# A nanobody for the HicA-family toxin, one substitution at a time

The target is a HicA family toxin from a type II toxin-antitoxin system of Actinomycetes.

Target sequence: MDAMTAPAILADQLAERGLHVTNRGDHTVTVINPLRPHVGETVTDQGGRYITDYGYAIGVHGDEQATADRVAYLLGLPRPRLPRQPTHPEVAA

Starting nanobody, numbered sequentially along the chain: QVQLVESGGGSVQPGESLRLSCQASGRIIFPPDMAWYRQAPGKQRELVARINPRGDATYGDSAWGRFTISRDNTRNTVYLQMTSLNVEDTAVYYCNGFVFLSGDSYGPEEYWGRGTQVTVSS

Here is the predicted structure of the unmutated complex.
């Protein structure tokens, strides 16, 4: 890995998923779903973690593919999350 | 691996308050969607409250405007503030969440805590 910043790697992963990256700062990426452009995420790189502007730690450095999937989920893309029905929720000790 | 750990349960008298906490342990990302469920003896488990990462909450019928779900994303913790407790609130309260474990997974994994007992008795 060269001197490329982790936010730049994340921005590339987000763009690969069809999301529109509207800002590529040194530590901050702003991204929207072009099909729902009033909804966006701003993700800041802080101490090896990716954090949204409402404090949700959505990923870590080195895991940019998974981080991008989580951002895509929050932005309403249909692929990143499939509902799983509970198969055996053990609730008794 | 992911573990959701509830705390804050206990025995209280009617009219009192309790605050439950659910914290994710381990190194993985805190689940984006979190919920509280409860199950009283002999009854089906029911939704109490649900919250997304932005703090938007929805409530089940059992909450009756007396319970508040909230989250502190900096601490990876979800809370259930319960006020005006009555005997019908006696139950085991479970934390529930969905976690994406890797970038290749299309299905998030659902996790349940072991539960924390709340007992309301006079």
């Amino acid at each position: 890995m060269d001197a490329m910043t982790a936010p730049a790697i994340l921005a590339d992963q987000l763009a690969e998923r069809g999301l529109h990256v509207t800002n590529r700062g040194d530590h901050t990426v702003t991204v929207i779903n072009p099909l729902r452009p009033h909804v966006g995420e701003t993700v800041t790189d802080q101490g090896g973690r990716y954090i949204t502007d409402y404090g949700y730690a959505i990923g870590v450095h080195g895991d940019e593919q998974a981080t991008a999937d989580r951002v895509a989920y929050l932005l309403g893309l249909p692929r990143p999350r499939l509902p799983r029905q509970p198969t055996h929720p053990e609730v008794a000790a | 691996q992911v573990q959701l750990v509830e705390s804050g349960g206990g025995s209280v008298q009617p009219g009192e308050s309790l605050r439950l906490s659910c914290q994710a342990s381990g190194r993985i990302i805190f689940p984006p969607d979190m919920a509280w469920y409860r199950q009283a003896p002999g009854k089906q488990r029911e939704l109490v409250a649900r919250i997304n990462p932005r703090g938007d909450a929805t409530y089940g019928d059992s909450a009756w405007g007396r319970f508040t779900i909230s989250r502190d994303n900096t601490r990876n913790t979800v809370y259930l503030q319960m006020t005006s407790l009555n005997v019908e609130d006696t139950a085991v309260y479970y934390c529930n969440g969905f976690v994406f474990l890797s970038g290749d997974s299309y299905g998030p994994e659902e996790y349940w805590g072991r539960g924390t007992q709340v007992t309301v008795s006079s």

Every structure and every binding outcome below was computed with a model that scores the interface; nothing was measured in a laboratory.

## Trial 1: P31M

P31M, in CDR1, is expected to give a stronger binder than the starting design. Pro31 of the nanobody only grazes the target's Tyr56. Met31 forms a hydrogen bond to Tyr56 through its backbone, and the whole pose shifts slightly to accommodate it. The likely benefit is this added polar contact, which comes from the main chain and not from the methionine side chain. Met31 is carried forward, and P31M becomes the current lead.

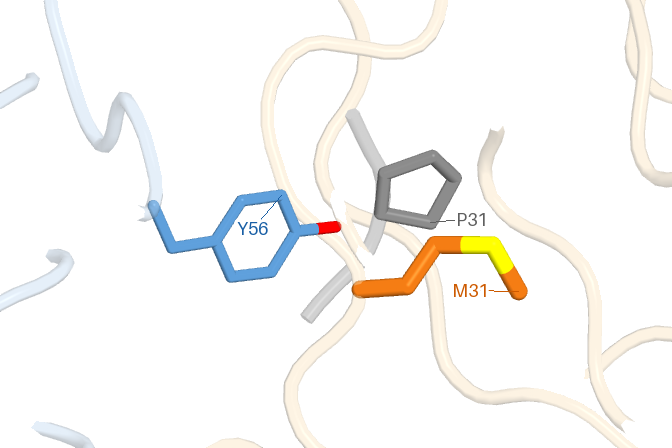
P31M in close-up, with the old side chain in gray, the new one in orange and the target's Tyr56 in blue. In every panel, a dashed line is a polar contact in that particular model; a bond that most other predictions lack is treated as absent in the text.

## Trial 2: F100Y/D104L

Made together in CDR3, F100Y and D104L are computed to be strongly unfavorable. In the current lead, Phe100 packs against the target's Arg70 and Tyr73, while Asp104 makes a backbone hydrogen bond to Arg70. With both substitutions in place, the model no longer settles on a reliable placement, so no new contacts can be read. Tyrosine brings a polar hydroxyl to a packed position, and leucine removes a negative charge close to an arginine. Either could plausibly hurt, but the pair cannot say which does. The current lead stays.

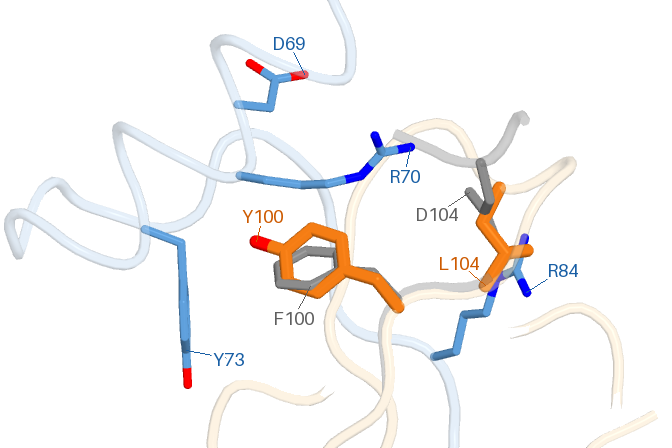
F100Y and D104L laid onto the earlier design's pose, with the target's Asp69, Arg70, Tyr73 and Arg84.

## Trial 3: M31P/E109D

M31P, which restores the original proline, combined with E109D in CDR3 is expected to reduce affinity. Pro31 packs on the target's Tyr56 but lacks the backbone hydrogen bond that Met31 makes there. Asp109 gains something Glu109 did not have, a salt bridge with the target's Arg84. The pose moves too: the nanobody's Arg71 and Asn73 pick up hydrogen bonds at Tyr56 and Tyr54, while Asn76 loses one to Tyr56. The new salt bridge evidently does not make up for the rest, and losing the Met31 contact is a reasonable suspect, though the two substitutions were not separated. Met31 and Glu109 remain in the current lead.

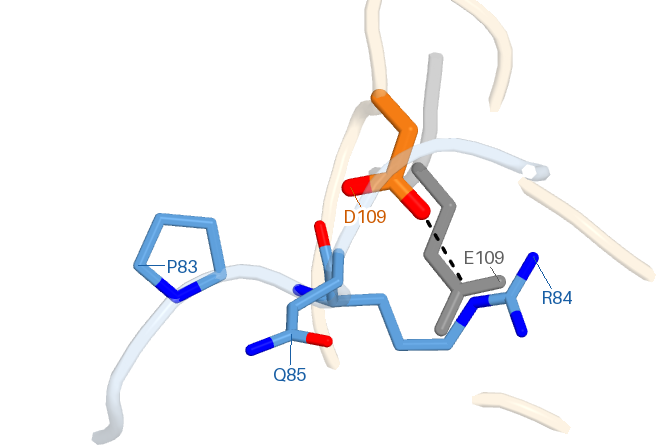
E109D in close-up, with the target's Pro83, Arg84 and Gln85.

## Trial 4: R54K/T58S

With R54K and T58S, both in CDR2, the modelled interaction gets weaker. Arg54 forms salt bridges with two acidic target residues, Glu41 and Asp53, and packs on Tyr54. Lys54 keeps the bridge to Glu41 and the packing, but loses Asp53. Residue 58 makes no steady contact as either threonine or serine. Lysine carries the same positive charge in a smaller, single-amine head group, which may be less able to serve two acids at once. A new backbone hydrogen bond from the nanobody's Gly107 to the target's Arg79 does not rescue the design. The current lead is unchanged.

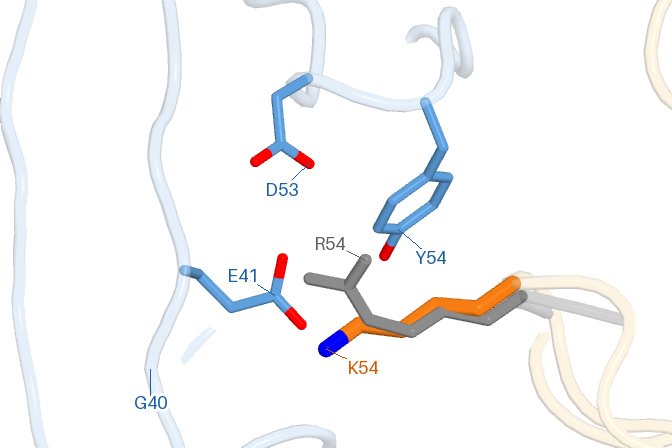
R54K in close-up, with the target's Gly40, Glu41, Asp53 and Tyr54.

## Trial 5: F30P

F30P, in CDR1, is computed to be strongly unfavorable. Phe30 sits among three target residues, Tyr56, Ile58 and Leu74, and packs against all of them. With proline there, the model finds no placement it trusts. The simplest inference is that a small, non-aromatic ring cannot fill the space that phenylalanine occupies in this greasy patch. Phe30 stays in the current lead.

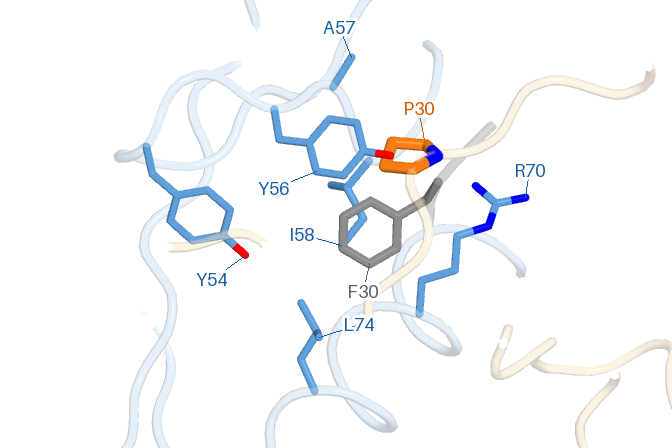
F30P laid onto the earlier design's pose, with the target's Tyr54, Tyr56, Ala57, Ile58, Arg70 and Leu74.

## Trial 6: R54G

R54G is expected to be a much weaker binder than the current lead. Glycine has no side chain, so it can offer neither the salt bridges to the target's Glu41 and Asp53 nor the packing on Tyr54 that Arg54 provides. The predicted pose also becomes unreliable. Losing the positive charge beside two acids is the probable cause. Arg54 stays.

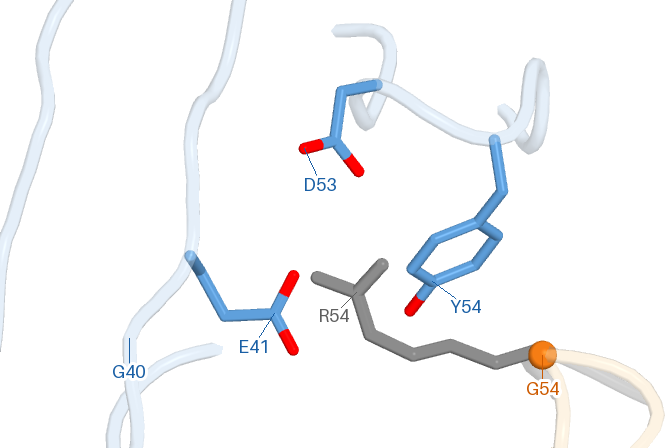
R54G laid onto the earlier design's pose, with the target's Gly40, Glu41, Asp53 and Tyr54.

## Trial 7: Y111F

Y111F, late in CDR3, leaves predicted affinity about where it was. Neither Tyr111 nor Phe111 makes a steady contact with the target, although the pose shifts a little. The substitution removes only a hydroxyl and keeps the aromatic ring, so a neutral result is unsurprising. It is not carried forward.

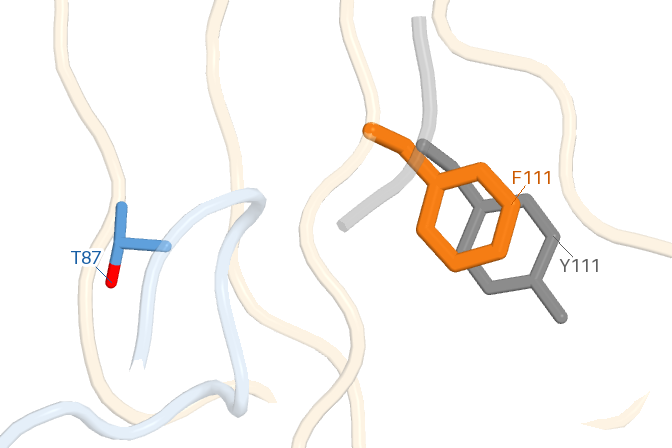
Y111F in close-up, with the target's Thr87.

## Trial 8: Y111D

At the same position, Y111D is computed to be unfavorable. Aspartate, like tyrosine, makes no steady contact with the target, so the contacts do not explain the drop. Since Phe111 was tolerated, the loss of the aromatic ring or the arrival of a negative charge may be at fault, perhaps through the loop itself. Tyr111 remains in the current lead.

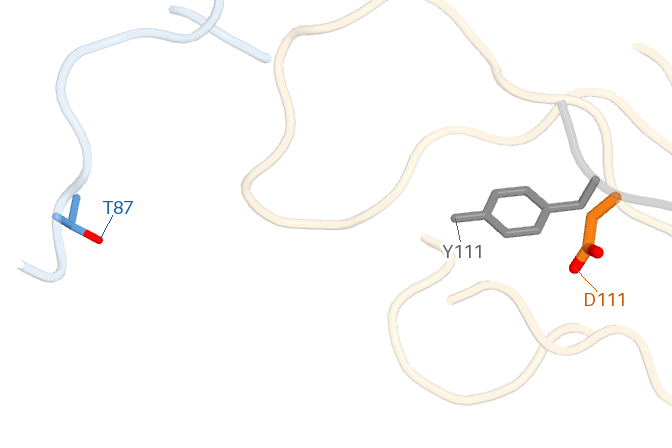
Y111D in close-up, with the target's Thr87.

## Trial 9: I29L/P53S

I29L in CDR1 and P53S in CDR2, taken together, are expected to reduce affinity. Leu29 packs on the target's Arg70 just as Ile29 does. The larger change is at position 53: Pro53 packs on Tyr54, Tyr56 and Leu74, whereas Ser53 makes only slight contact with Tyr54 and Leu74. Met31 also loses its backbone hydrogen bond to Tyr56 as the pose shifts, while Gly107 gains one to Arg79. A small polar serine probably suits this mostly nonpolar surface less well than proline, though the pair leaves the blame shared. Neither substitution is kept.

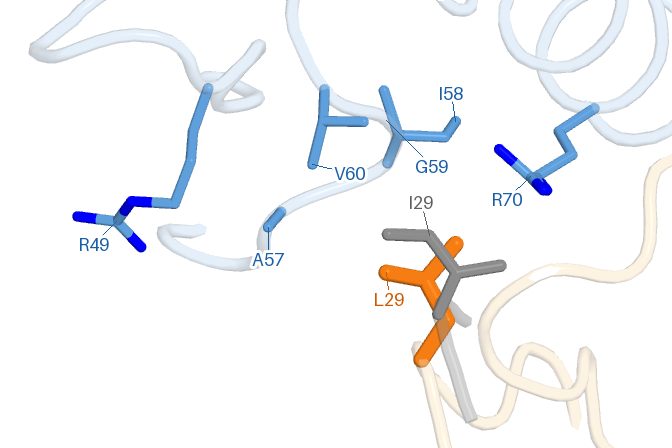
I29L in close-up, with the target's Arg49, Ala57, Ile58, Gly59, Val60 and Arg70.

## Trial 10: P53M

P53M, tested alone, makes the modelled interaction far weaker. The packing of Pro53 on the target's Tyr54, Tyr56 and Leu74 gives way to a prediction with no dependable pose. Methionine is nonpolar too, so greasiness alone is not enough here; its longer, more flexible chain may not fit where the compact proline does. Pro53 stays.

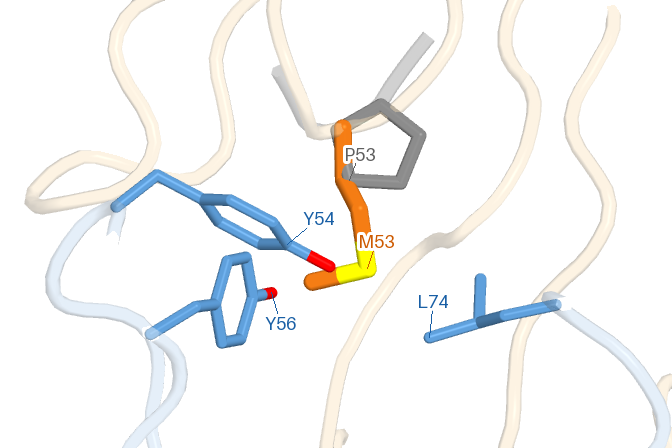
P53M in close-up, with the target's Tyr54, Tyr56 and Leu74.

## Trial 11: N52T/D104I

N52T in CDR2 and D104I in CDR3 together are expected to enhance affinity. Residue 52 has no steady target contact before or after. Asp104 makes a backbone hydrogen bond to the target's Arg70, while Ile104 only brushes against that arginine in the new pose. Elsewhere, the nanobody's Tyr106 now packs on the target's Leu82. That added packing may help, but the contacts do not fully account for the gain, and the two substitutions were never separated. Both Thr52 and Ile104 are carried forward in the new current lead.

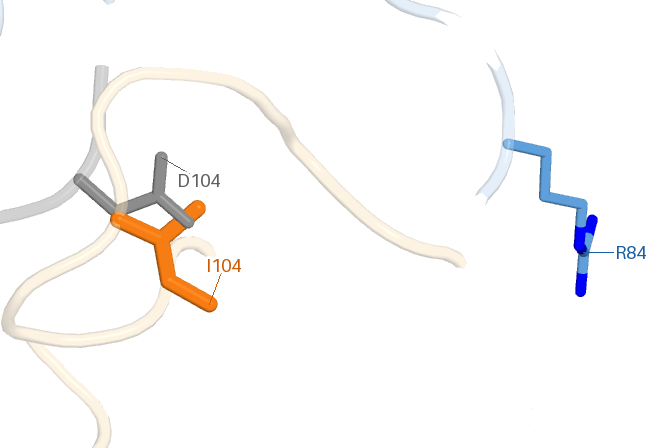
D104I in close-up, with the target's Arg84.

## Trial 12: R54I

R54I is computed to be strongly unfavorable. Isoleucine has bulk but no charge, so it cannot form the salt bridges that Arg54 makes with the target's Glu41 and Asp53, and the model loses confidence in the pose. As with glycine, the missing positive charge is the likeliest reason. Arg54 stays in the current lead.

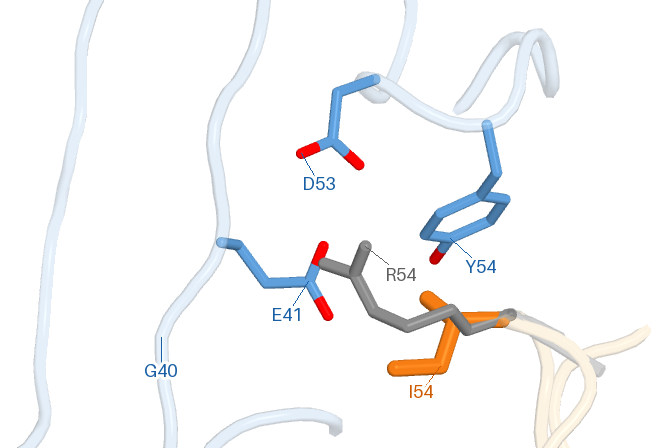
R54I laid onto the earlier design's pose, with the target's Gly40, Glu41, Asp53 and Tyr54.

## Trial 13: I29M

With I29M, the modelled interaction gets stronger. Ile29 packs on the target's Arg70 alone; Met29 packs on Arg70, Ile58 and Gly59. The longer, flexible nonpolar chain probably covers more of the surface. The pose shifts, and the nanobody's Pro108 gives up its packing on Arg79, evidently at little cost. Met29 joins Met31, Thr52 and Ile104 in the new current lead.

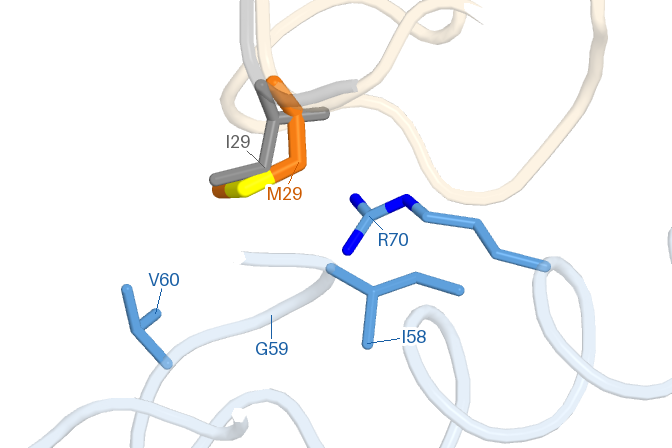
I29M with the old binder laid onto the new pose, and the target's Ile58, Gly59, Val60 and Arg70.

## Trial 14: F30P/S102T

F30P, now alongside S102T in CDR3, is expected to be a far weaker binder than the current lead. Phe30 still packs on the target's Tyr56, Ile58 and Leu74 before the change, and once again the model reaches no trustworthy pose with proline there. Ser102 has no steady contact to lose. F30P did similar damage alone, so it is the likelier cause, but this trial does not show what S102T does. Neither is kept.

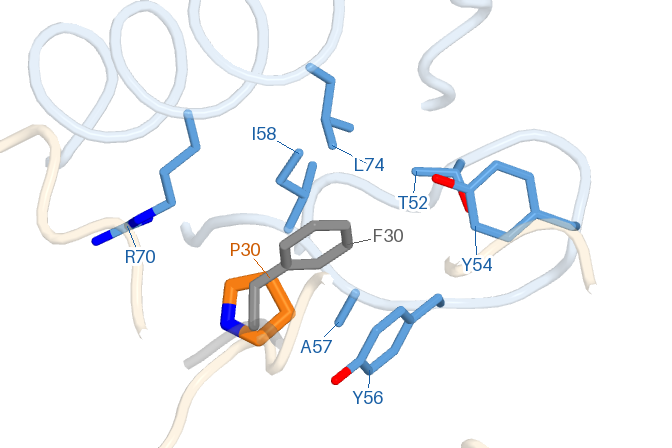
F30P laid onto the earlier design's pose, with the target's Thr52, Tyr54, Tyr56, Ala57, Ile58, Arg70 and Leu74.

## Trial 15: F30P/I104D

F30P with I104D, which restores the original aspartate, is computed to be strongly unfavorable. In the current lead, Ile104 makes a backbone hydrogen bond to the target's Arg70, and Phe30 holds its usual nonpolar contacts. Both become unreadable, because the pose is again unreliable. Proline at position 30 is enough to expect this, so the trial says little about Asp104. The current lead stays.

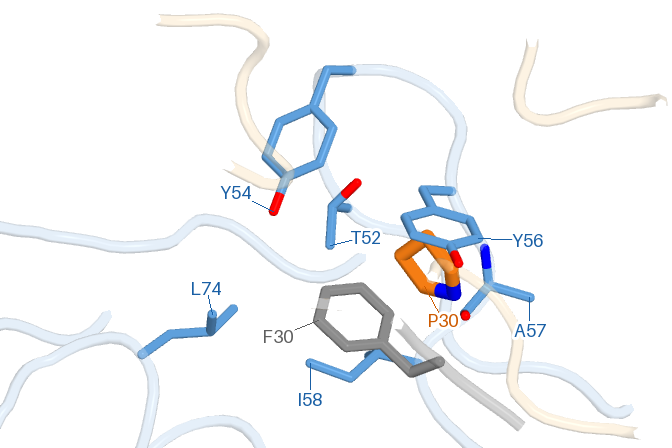
F30P laid onto the earlier design's pose, with the target's Thr52, Tyr54, Tyr56, Ala57, Ile58 and Leu74.

## Trial 16: M29I/E109D

M29I, a return to the original isoleucine, together with E109D is expected to reduce affinity sharply. Ile29 keeps its packing on the target's Arg70 but loses Ile58 and Gly59, the contacts that Met29 had added. Asp109 makes only a passing contact with Arg79, with no salt bridge this time. The lost nonpolar coverage probably contributes, but how much of the drop belongs to E109D is unknown. Met29 and Glu109 stay.

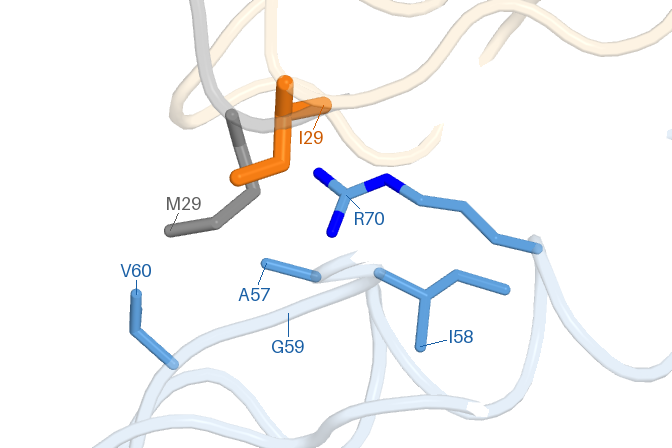
M29I in close-up, with the target's Ala57, Ile58, Gly59, Val60 and Arg70.

## Trial 17: S102T

S102T alone is predicted to make next to no difference. Neither serine nor threonine at position 102 has a steady target contact, and the two are chemically similar. The pose shifts enough for Pro108 to pack on the target's Arg79 again, with no clear predicted benefit. The substitution is not carried forward.

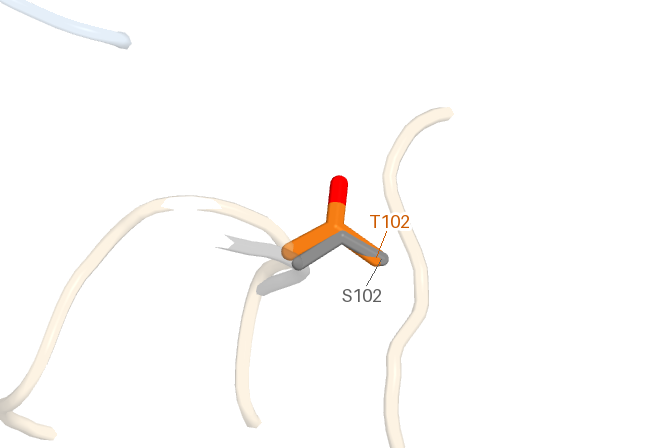
S102T with the old binder laid onto the new pose; no target residue lies close enough to be drawn.

## The final design

The best design overall is the lead from trial 13, carrying I29M, P31M, N52T and D104I. It is expected to be a far stronger binder than the starting nanobody, and the model is moderately confident in its interface.

Final sequence: QVQLVESGGGSVQPGESLRLSCQASGRIMFMPDMAWYRQAPGKQRELVARITPRGDATYGDSAWGRFTISRDNTRNTVYLQMTSLNVEDTAVYYCNGFVFLSGISYGPEEYWGRGTQVTVSS

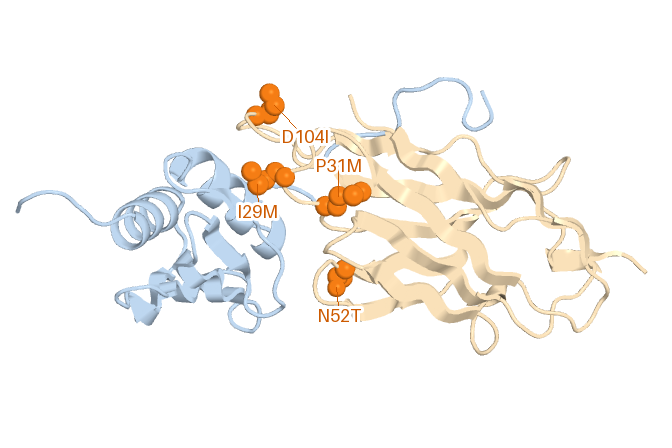
The whole final complex, with the target in pale blue, the binder in pale orange and the side chains that differ from the start shown as orange spheres.

## What this target wants from a binder

The predictions favor a nonpolar CDR1 set against the target's Tyr56, Ile58, Arg70 and Leu74. Position 30 calls for a large aromatic side chain: phenylalanine works, and proline fails in all three trials. Position 29 favors a long, flexible nonpolar chain, with methionine ahead of isoleucine. At position 31, methionine is preferred to proline, apparently for its backbone hydrogen bond to Tyr56.

In CDR2, position 54 needs a positive charge facing Glu41 and Asp53. Arginine is the best choice seen; lysine looks weaker, though it was tried only with T58S, and uncharged residues fail. Position 53 favors compact, rigid proline, and methionine there is best avoided. Serine is doubtful, having been tried only alongside I29L.

CDR3 offers less certain lessons. Phe100 packs well on Arg70 and Tyr73, and its one replacement, tyrosine, failed in company with D104L. Isoleucine at 104 is favored together with Thr52, without proof of which matters. Position 111 tolerates an aromatic residue but not aspartate. E109D appears only in losing pairs, each of which also undid a helpful substitution, so it remains unresolved; its salt bridge to Arg84 in one of them was not enough to bring a predicted gain.